# Shaping a minibinder against nucleoid-associated protein FOJ82_15295

The starting design is an 82-residue minibinder that lays its first two helices against the bacterial nucleoid-associated protein FOJ82_15295. Every structure and every effect on binding described here comes from a predictive model, not from measurement.

Target: MFEGLDMNALMEQAQKLQADMLKAQQEQAAKTFEGDAGGGLVKVTVSGSGELTDVQIKPEACDPDDTETLAALIIAAFRTAKEQADDAMKAGMPDMPQMPGMPGAPGGIGF

Starting design: SSVSASEIASKIIDEIEQLLDSGNDEDIIKRILAFLIKRLLKDASAGSDSGSTRDLAKAILDAVESDDVDTVLDALKSIISS

Modelled complex:
């Protein structure tokens, strides 16, 4: 028996952290983030979970003899939107108590 | 109204910095810049009083195809700062 640790308090903190993380995941998944490239020629929408949900392309971005430029515009717009989603995810994560040997802390090994 | 050479350079700088900040590869950045600059050249050809703007756009396009993105960015910033 480890007399220096309050196991009931640790269990309550773990349960609260689990509940806070679920709430944060649900709130994050409901958000949308937009990025654009080419001065607005392509706009991409990404969900809070990082899923591509919409691509808007202006006719001026379309050249049937140069599809690679359109692909580059979409990639660039997606990266902008994804960065915003990732930044919002980090800002919305609940604080995690420091416990010996507990994995999954933000900024450690990737999720 | 016509767009000044300084305004064109500033817009290109903003696009380069956005693309770099988002972690895009140099090939992606160059392709997008070349596309945008070619559109500017096409629009400038429609206006007769845009000769210096057309010359700048062509020089920037040549630099994008010949040099790395960081060199182009530094050159553009030097032009605006002068």
């Amino acid at each position: 028996m480890f007399e220096g640790l309050d196991m009931n308090a640790l269990m309550e903190q773990a349960q609260k952290l689990q509940a806070d993380m679920l709430k944060a995941q649900q709130e994050q998944a409901a958000k949308t983030f937009e990025g654009d490239a080419g001065g607005g020629l392509v706009k991409v929408t990404v969900s809070g979970s990082g899923e591509l949900t919409d691509v808007q392309i202006k006719p001026e971005a379309c050249d049937p003899d140069d599809t690679e430029t359109l692909a580059a515009l979409i990639i660039a717009a997606f990266r902008t939107a994804k960065e915003q989603a990732d930044d919002a995810m980090k800002a919305g994560m609940p604080d995690m108590p420091q416990m010996p040997g507990m994995p999954g802390a933000p900024g450690g090994i990737g999720f | 109204s016509s767009v000044s050479a300084s305004e064109i350079a500033s817009k290109i700088i903003d696009e380069i910095e956005q693309l770099l900040d988002s972690g895009n590869d140099e090939d992606i950045i160059k392709r997008i810049l070349a596309f945008l600059i070619k559109r500017l050249l096409k629009d400038a050809s429609a206006g007769s009083d845009s000769g210096s703007t057309r010359d700048l756009a062509k020089a920037i396009l040549d630099a994008v195809e010949s040099d790395d993105v960081d060199t182009v960015l530094d050159a553009l910033k030097s032009i605006i700062s002068s």

In helix 1, binder Glu15 and Gln18 hydrogen-bond to the backbone of target Gly38 and Asp36, respectively. In helix 2, binder Ile28, Ile32 and Phe35 cover a largely nonpolar patch including target Leu41, Ala72, Leu73 and Ile75, while binder Arg31 pairs with target Glu68. Each trial alters the template, the best design so far. Replacements always refer to the binder.

## Trial 1: Asp25Gln + Leu36Met

Loop residue Asp25 grazes target Arg79, and Leu36 in helix 2 rests on target Gly38. The model finds the variant about as likely to bind, so the template stays. Gln25 has no steady partner and Met36 only brushes Gly38; contacts gained and lost elsewhere may balance.

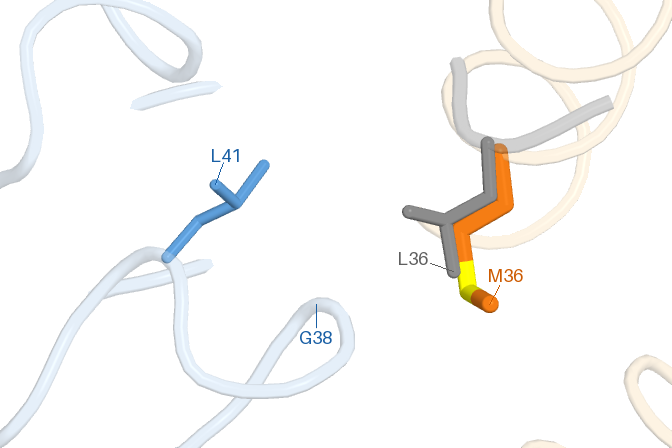
Leu36Met near target Gly38 and Leu41, with the old side chain gray, the new one orange and target residues blue. Each close-up shows one of several predicted models, with close polar atoms joined by dashes; the description keeps to bonds found in a majority of the models.

## Trial 2: Lys11Ile + Asn24Val + Ile32Val

Lys11 in helix 1 has no steady target contact. Loop residue Asn24 touches target Ala76 and hydrogen-bonds to Arg79, while Ile32 lies against target Ala72 and Leu73.

Binding becomes more likely by the model, and this variant becomes the template. Ile11 remains unengaged, Val24 leans on Arg79 and Val32 keeps Leu73. Binder Leu19 now reaches target Ala76, and binder Arg31 gains a salt bridge to target Asp66. The helices may settle better, though no single replacement can be credited.

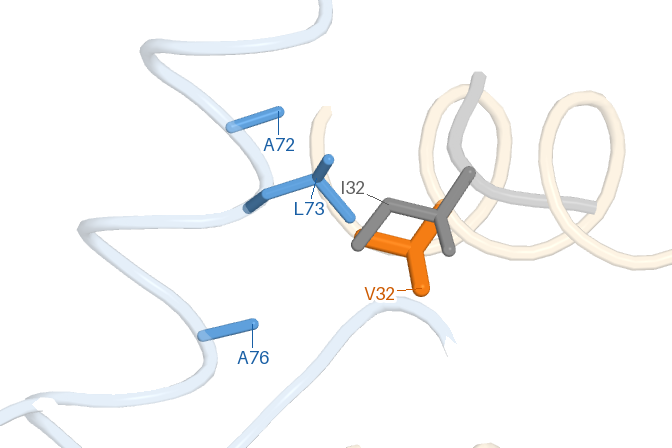
Ile32Val beside target Ala72, Leu73 and Ala76.

## Trial 3: Val32Asp + Phe35Val

Val32 touches target Leu73, while Phe35 spans target Gly38, Leu41, Ala61, Thr69 and Leu73. The predicted chance of binding hardly moves, and the template is retained. Val35 reaches only Gly38 and Leu73, but Asp32 adds a hydrogen bond to the Gly38 backbone, perhaps offsetting the lost packing.

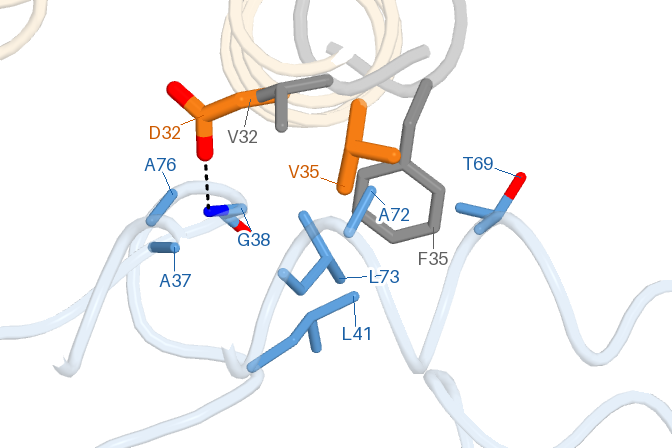
Phe35Val and Val32Asp near target Gly38, Leu41, Thr69 and Leu73.

## Trial 4: Glu15Asn + Ile28Val

Glu15 lies against target Ala37 and hydrogen-bonds to the backbone of Gly38 and Gly39. Ile28 covers target Ala72 and Ile75. This pair is far less likely to bind, by the model, and is dropped. No reliable pose emerges. Removing a carboxylate, a good partner for backbone NH groups, could be responsible, as could trimming the nonpolar side chain.

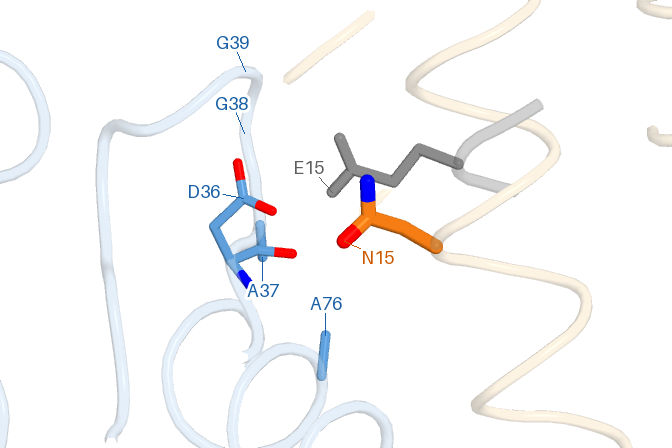
Glu15Asn at the target segment from Asp36 to Gly39.

## Trial 5: Glu15Thr + Leu19Tyr

Glu15 holds the target's glycine loop, and Leu19, a turn along helix 1, sits on target Ala76. The model rates binding less likely, leaving the template in place. The variant cannot be positioned with confidence. Threonine lacks the carboxylate, and tyrosine may be too bulky for its place.

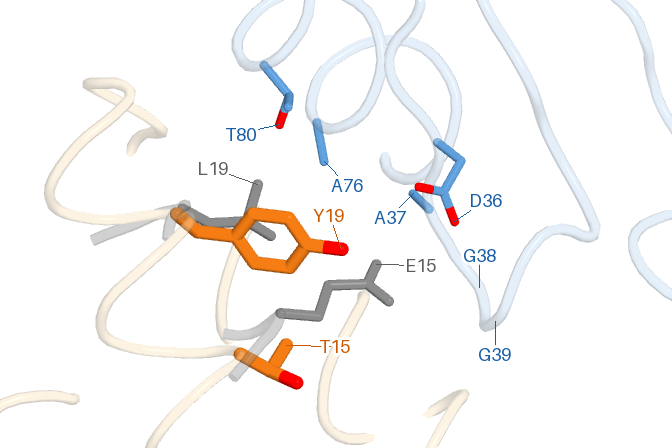
Leu19Tyr and Glu15Thr near target Gly38, Gly39, Ala76 and Thr80.

## Trial 6: Ser22Tyr + Arg31Thr + Val32Thr

The backbone of Ser22 hydrogen-bonds to target Arg79, Arg31 forms salt bridges with target Asp66 and Glu68, and Val32 touches target Leu73. Predicted binding becomes far less likely, and the variant is discarded. Its placement is uncertain. Losing the positive charge opposite an acidic patch is a plausible cause, although the other replacements may contribute.

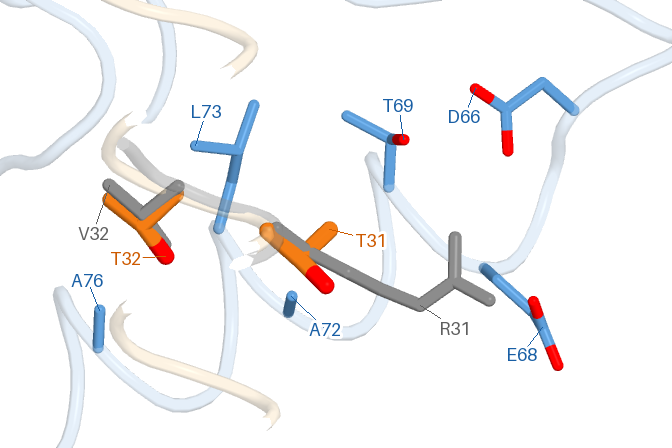
Arg31Thr and Val32Thr facing target Asp66, Glu68 and Leu73.

## Trial 7: Val24Thr + Ile28Leu

Val24 leans on target Arg79, and Ile28 on target Ala72 and Ile75. By the model, the variant is far less likely to bind, so the template stands. No convincing complex forms. Both replacements preserve size, which suggests sensitivity to polarity at 24 or branching at 28.

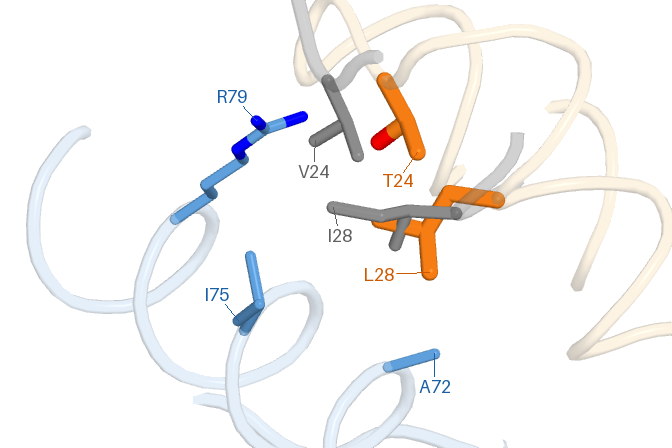
Ile28Leu and Val24Thr near target Ala72, Ile75 and Arg79.

## Trial 8: Glu15Met + Val24Gln

Glu15 bonds to the backbone of target Gly38 and Gly39, while Val24 meets target Arg79. The modelled likelihood of binding falls sharply, and neither replacement is kept. The pose is again unresolved. Methionine cannot reproduce the carboxylate's hydrogen bonds, and glutamine, like threonine before it, makes position 24 polar.

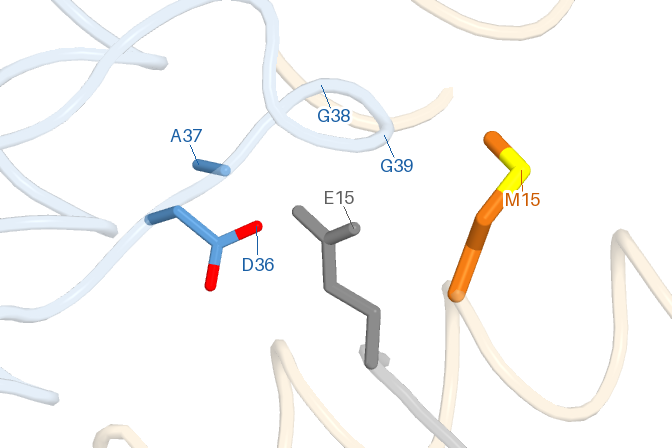
Glu15Met near target Asp36 to Gly39, with the variant laid onto the earlier design's pose.

## Trial 9: Glu15Asp + Leu41Ile

Glu15 engages target Ala37, Gly38 and Gly39, whereas binder Leu41, in helix 2, has no steady target contact. The model judges this pair more likely to bind, making it the template.

Asp15 keeps Ala37 and the bond to Gly38, while Ile41 stays clear of the target. Binder Ile11 now reaches target Gly39, and binder Gln18 engages target Ala76 and Arg79, though some contacts at binder positions 22, 24 and 28 lapse. Unlike asparagine, threonine and methionine, aspartate preserves the carboxylate, suggesting that this group matters. Ile41 may share in the gain.

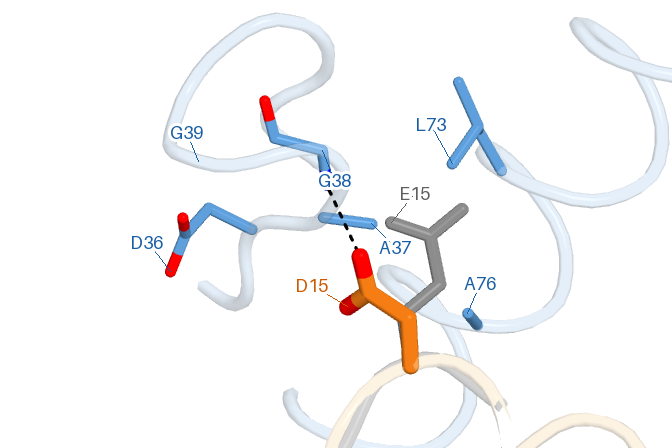
Glu15Asp near target Ala37, Gly38 and Gly39, with the old binder laid onto the new pose.

## Trial 10: Asp21Glu + Ile28Met

Asp21 in helix 1 skims target Arg79, and Ile28 now rests on target Glu68. Binding is predicted to be less likely, so the template is unchanged. Glu21 reaches Arg79 and Met28 adds Ala72, but binder Ser22 loses target Arg79 and binder Val24 loses target Ile75. The longer side chains may displace their neighbors.

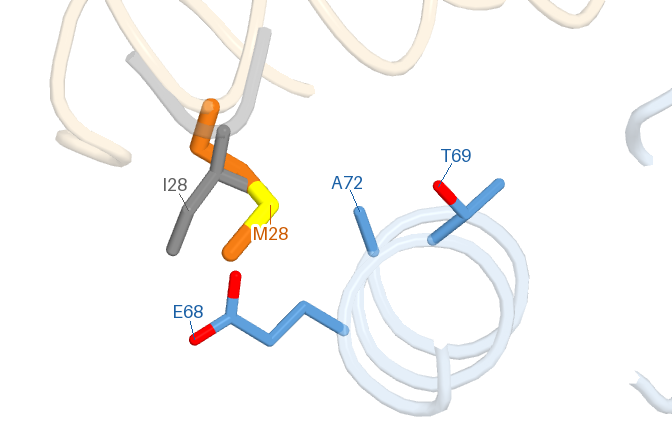
Ile28Met beside target Glu68, Thr69 and Ala72.

## Trial 11: Asp21Asn + Phe35Ile

Asp21 lies at the fringe of target Arg79, while Phe35 covers target Leu41 and Thr69. The variant is less likely to bind, by the model, and is set aside. Asn21 has no steady partner, and Ile35 touches target Leu41 and Glu60. The binder shifts, pulling its Ile11 and Asp15 off the glycine loop. That loss may explain the decline better than ring removal alone, since Val35 was tolerated alongside Asp32.

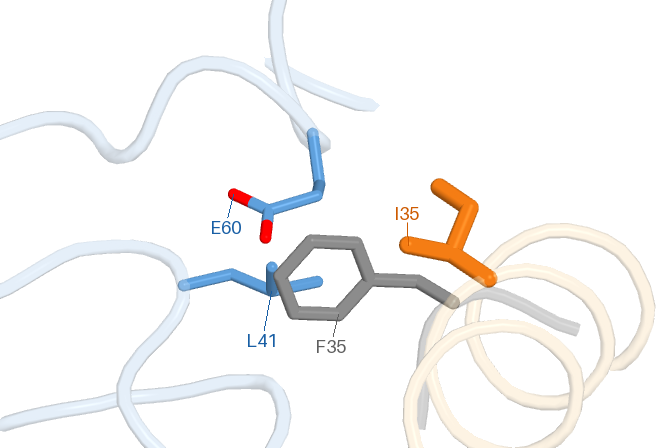
Phe35Ile near target Leu41 and Glu60, with the old binder laid onto the new pose.

## Trial 12: Ile12Met + Arg39His

Ile12 in helix 1 makes no steady target contact, and Arg39 in helix 2 lies against target Leu41. The predicted likelihood of binding rises, and both replacements enter the template. His39 touches Glu60 as well as Leu41, so its compact ring may suit this edge. Met12 remains unengaged but could act through the binder's fold.

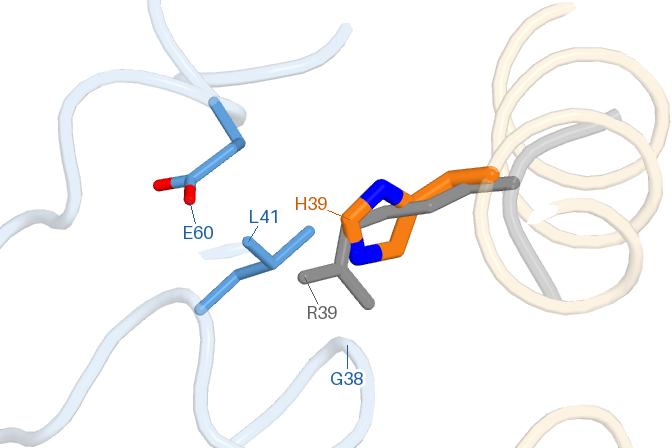
Arg39His near target Gly38, Leu41 and Glu60.

## Trial 13: Ala75Leu + Ile79Val

Binder Ala75 and Ile79 sit in helix 4, away from the target. The model finds the variant more likely to bind, and it becomes the template. Neither new residue touches the target, so contacts do not explain the gain; better internal packing is one possibility.

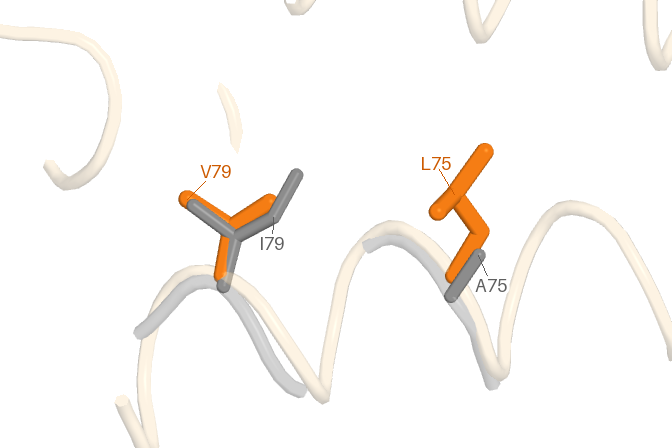
Ala75Leu and Ile79Val, with no target residue close enough to be drawn.

## Trial 14: Gln18Ala + Ser66Thr

Gln18 rests on target Ala76 and Arg79 and hydrogen-bonds to Arg79 and Glu83. Ser66 in helix 3 has no steady target contact. The variant is predicted to be about as likely to bind, and the template remains. Ala18 keeps the packing without the hydrogen bonds, while Thr66 stays unengaged. Those bonds may add little, perhaps because water satisfies the same groups.

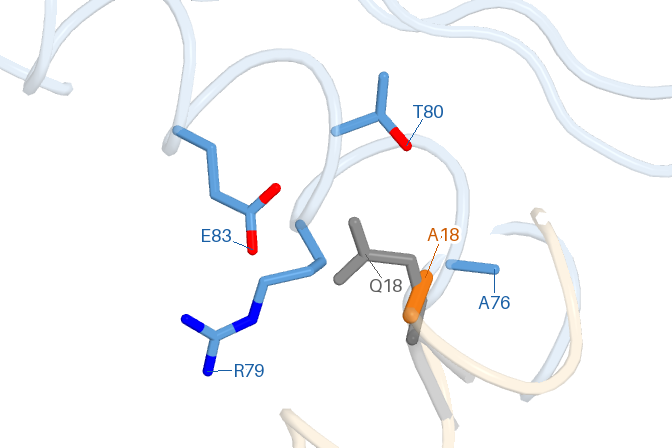
Gln18Ala facing target Ala76, Arg79, Thr80 and Glu83.

## Trial 15: Gln18Glu + Ser22Met + Arg31Ala

Gln18 meets target Ala76, Arg79 and Glu83, Ser22 touches target Arg79, and Arg31 pairs with target Asp66 and Glu68. By the model, binding is far less likely, and the variant is rejected. No dependable pose is found. As in trial 6, position 22 grows while position 31 loses its charge, so their effects cannot be separated. Glu18 might also repel Glu83.

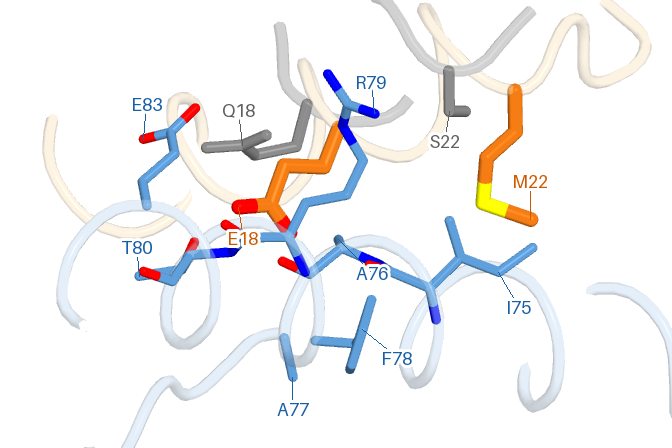
Gln18Glu and Ser22Met near target Ala76, Arg79 and Glu83, with the variant laid onto the earlier design's pose.

## Trial 16: Ile8Tyr + Asp21Lys

Ile8 in helix 1 has no steady target contact, and Asp21 grazes target Arg79. The model makes this pair far less likely to bind, and the template is kept. Lys21 lies against Arg79 and forms a salt bridge with target Glu83, but Arg79 loses its contact with binder Ser22 and its bond to the Gln18 backbone. Lysine may disturb this corner, or Tyr8, still unengaged, may strain the fold.

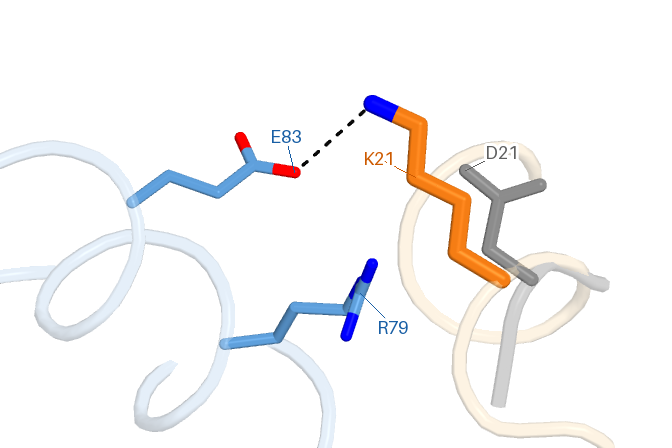
Asp21Lys beside target Arg79 and Glu83.

## The final design

The best design is the template from trial 13, carrying Lys11Ile + Ile12Met + Glu15Asp + Asn24Val + Ile32Val + Arg39His + Leu41Ile + Ala75Leu + Ile79Val. By the model, it is far more likely to bind than the starting design, and its interface is confidently predicted.

Final design: SSVSASEIASIMIDDIEQLLDSGVDEDIIKRVLAFLIKHLIKDASAGSDSGSTRDLAKAILDAVESDDVDTVLDLLKSVISS

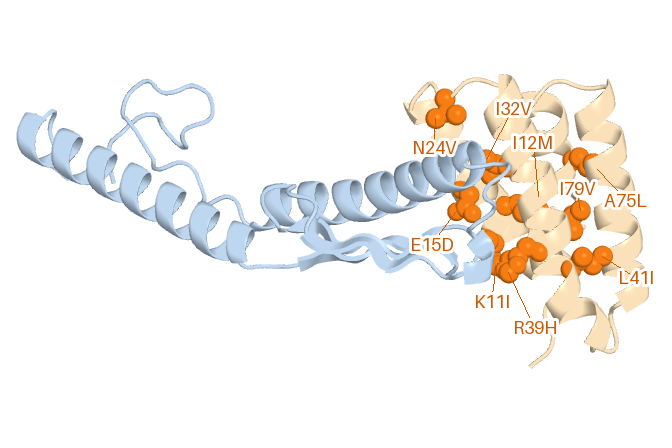
The final complex, with the target pale blue, the binder pale orange and side chains that differ from the start as orange spheres.

## What this target wants from a binder

The predictions favor a carboxylate at binder position 15 against the backbone of target Gly38, with Ile11 alongside on Gly39. They also favor Arg31 opposite target Asp66 and Glu68. Between these polar anchors, binder Leu19, Ile28, Val32, Phe35 and Leu36 supply nonpolar packing against the target's helix, Leu41 and glycine loop, and His39 covers the edge at target Leu41 and Glu60. Near target Arg79, the favored arrangement keeps binder Asp21, a small Ser22 and Val24, while position 18 accepts glutamine or alanine.

The predictions argue against neutral residues at 15, bulk at 19 or 22, loss of charge at 31, and replacing Asp21, Val24 or Ile28. Each of these changes came with others, so the warnings are inferences. An added contact, even a salt bridge, is no guarantee of better predicted binding when neighboring contacts are lost.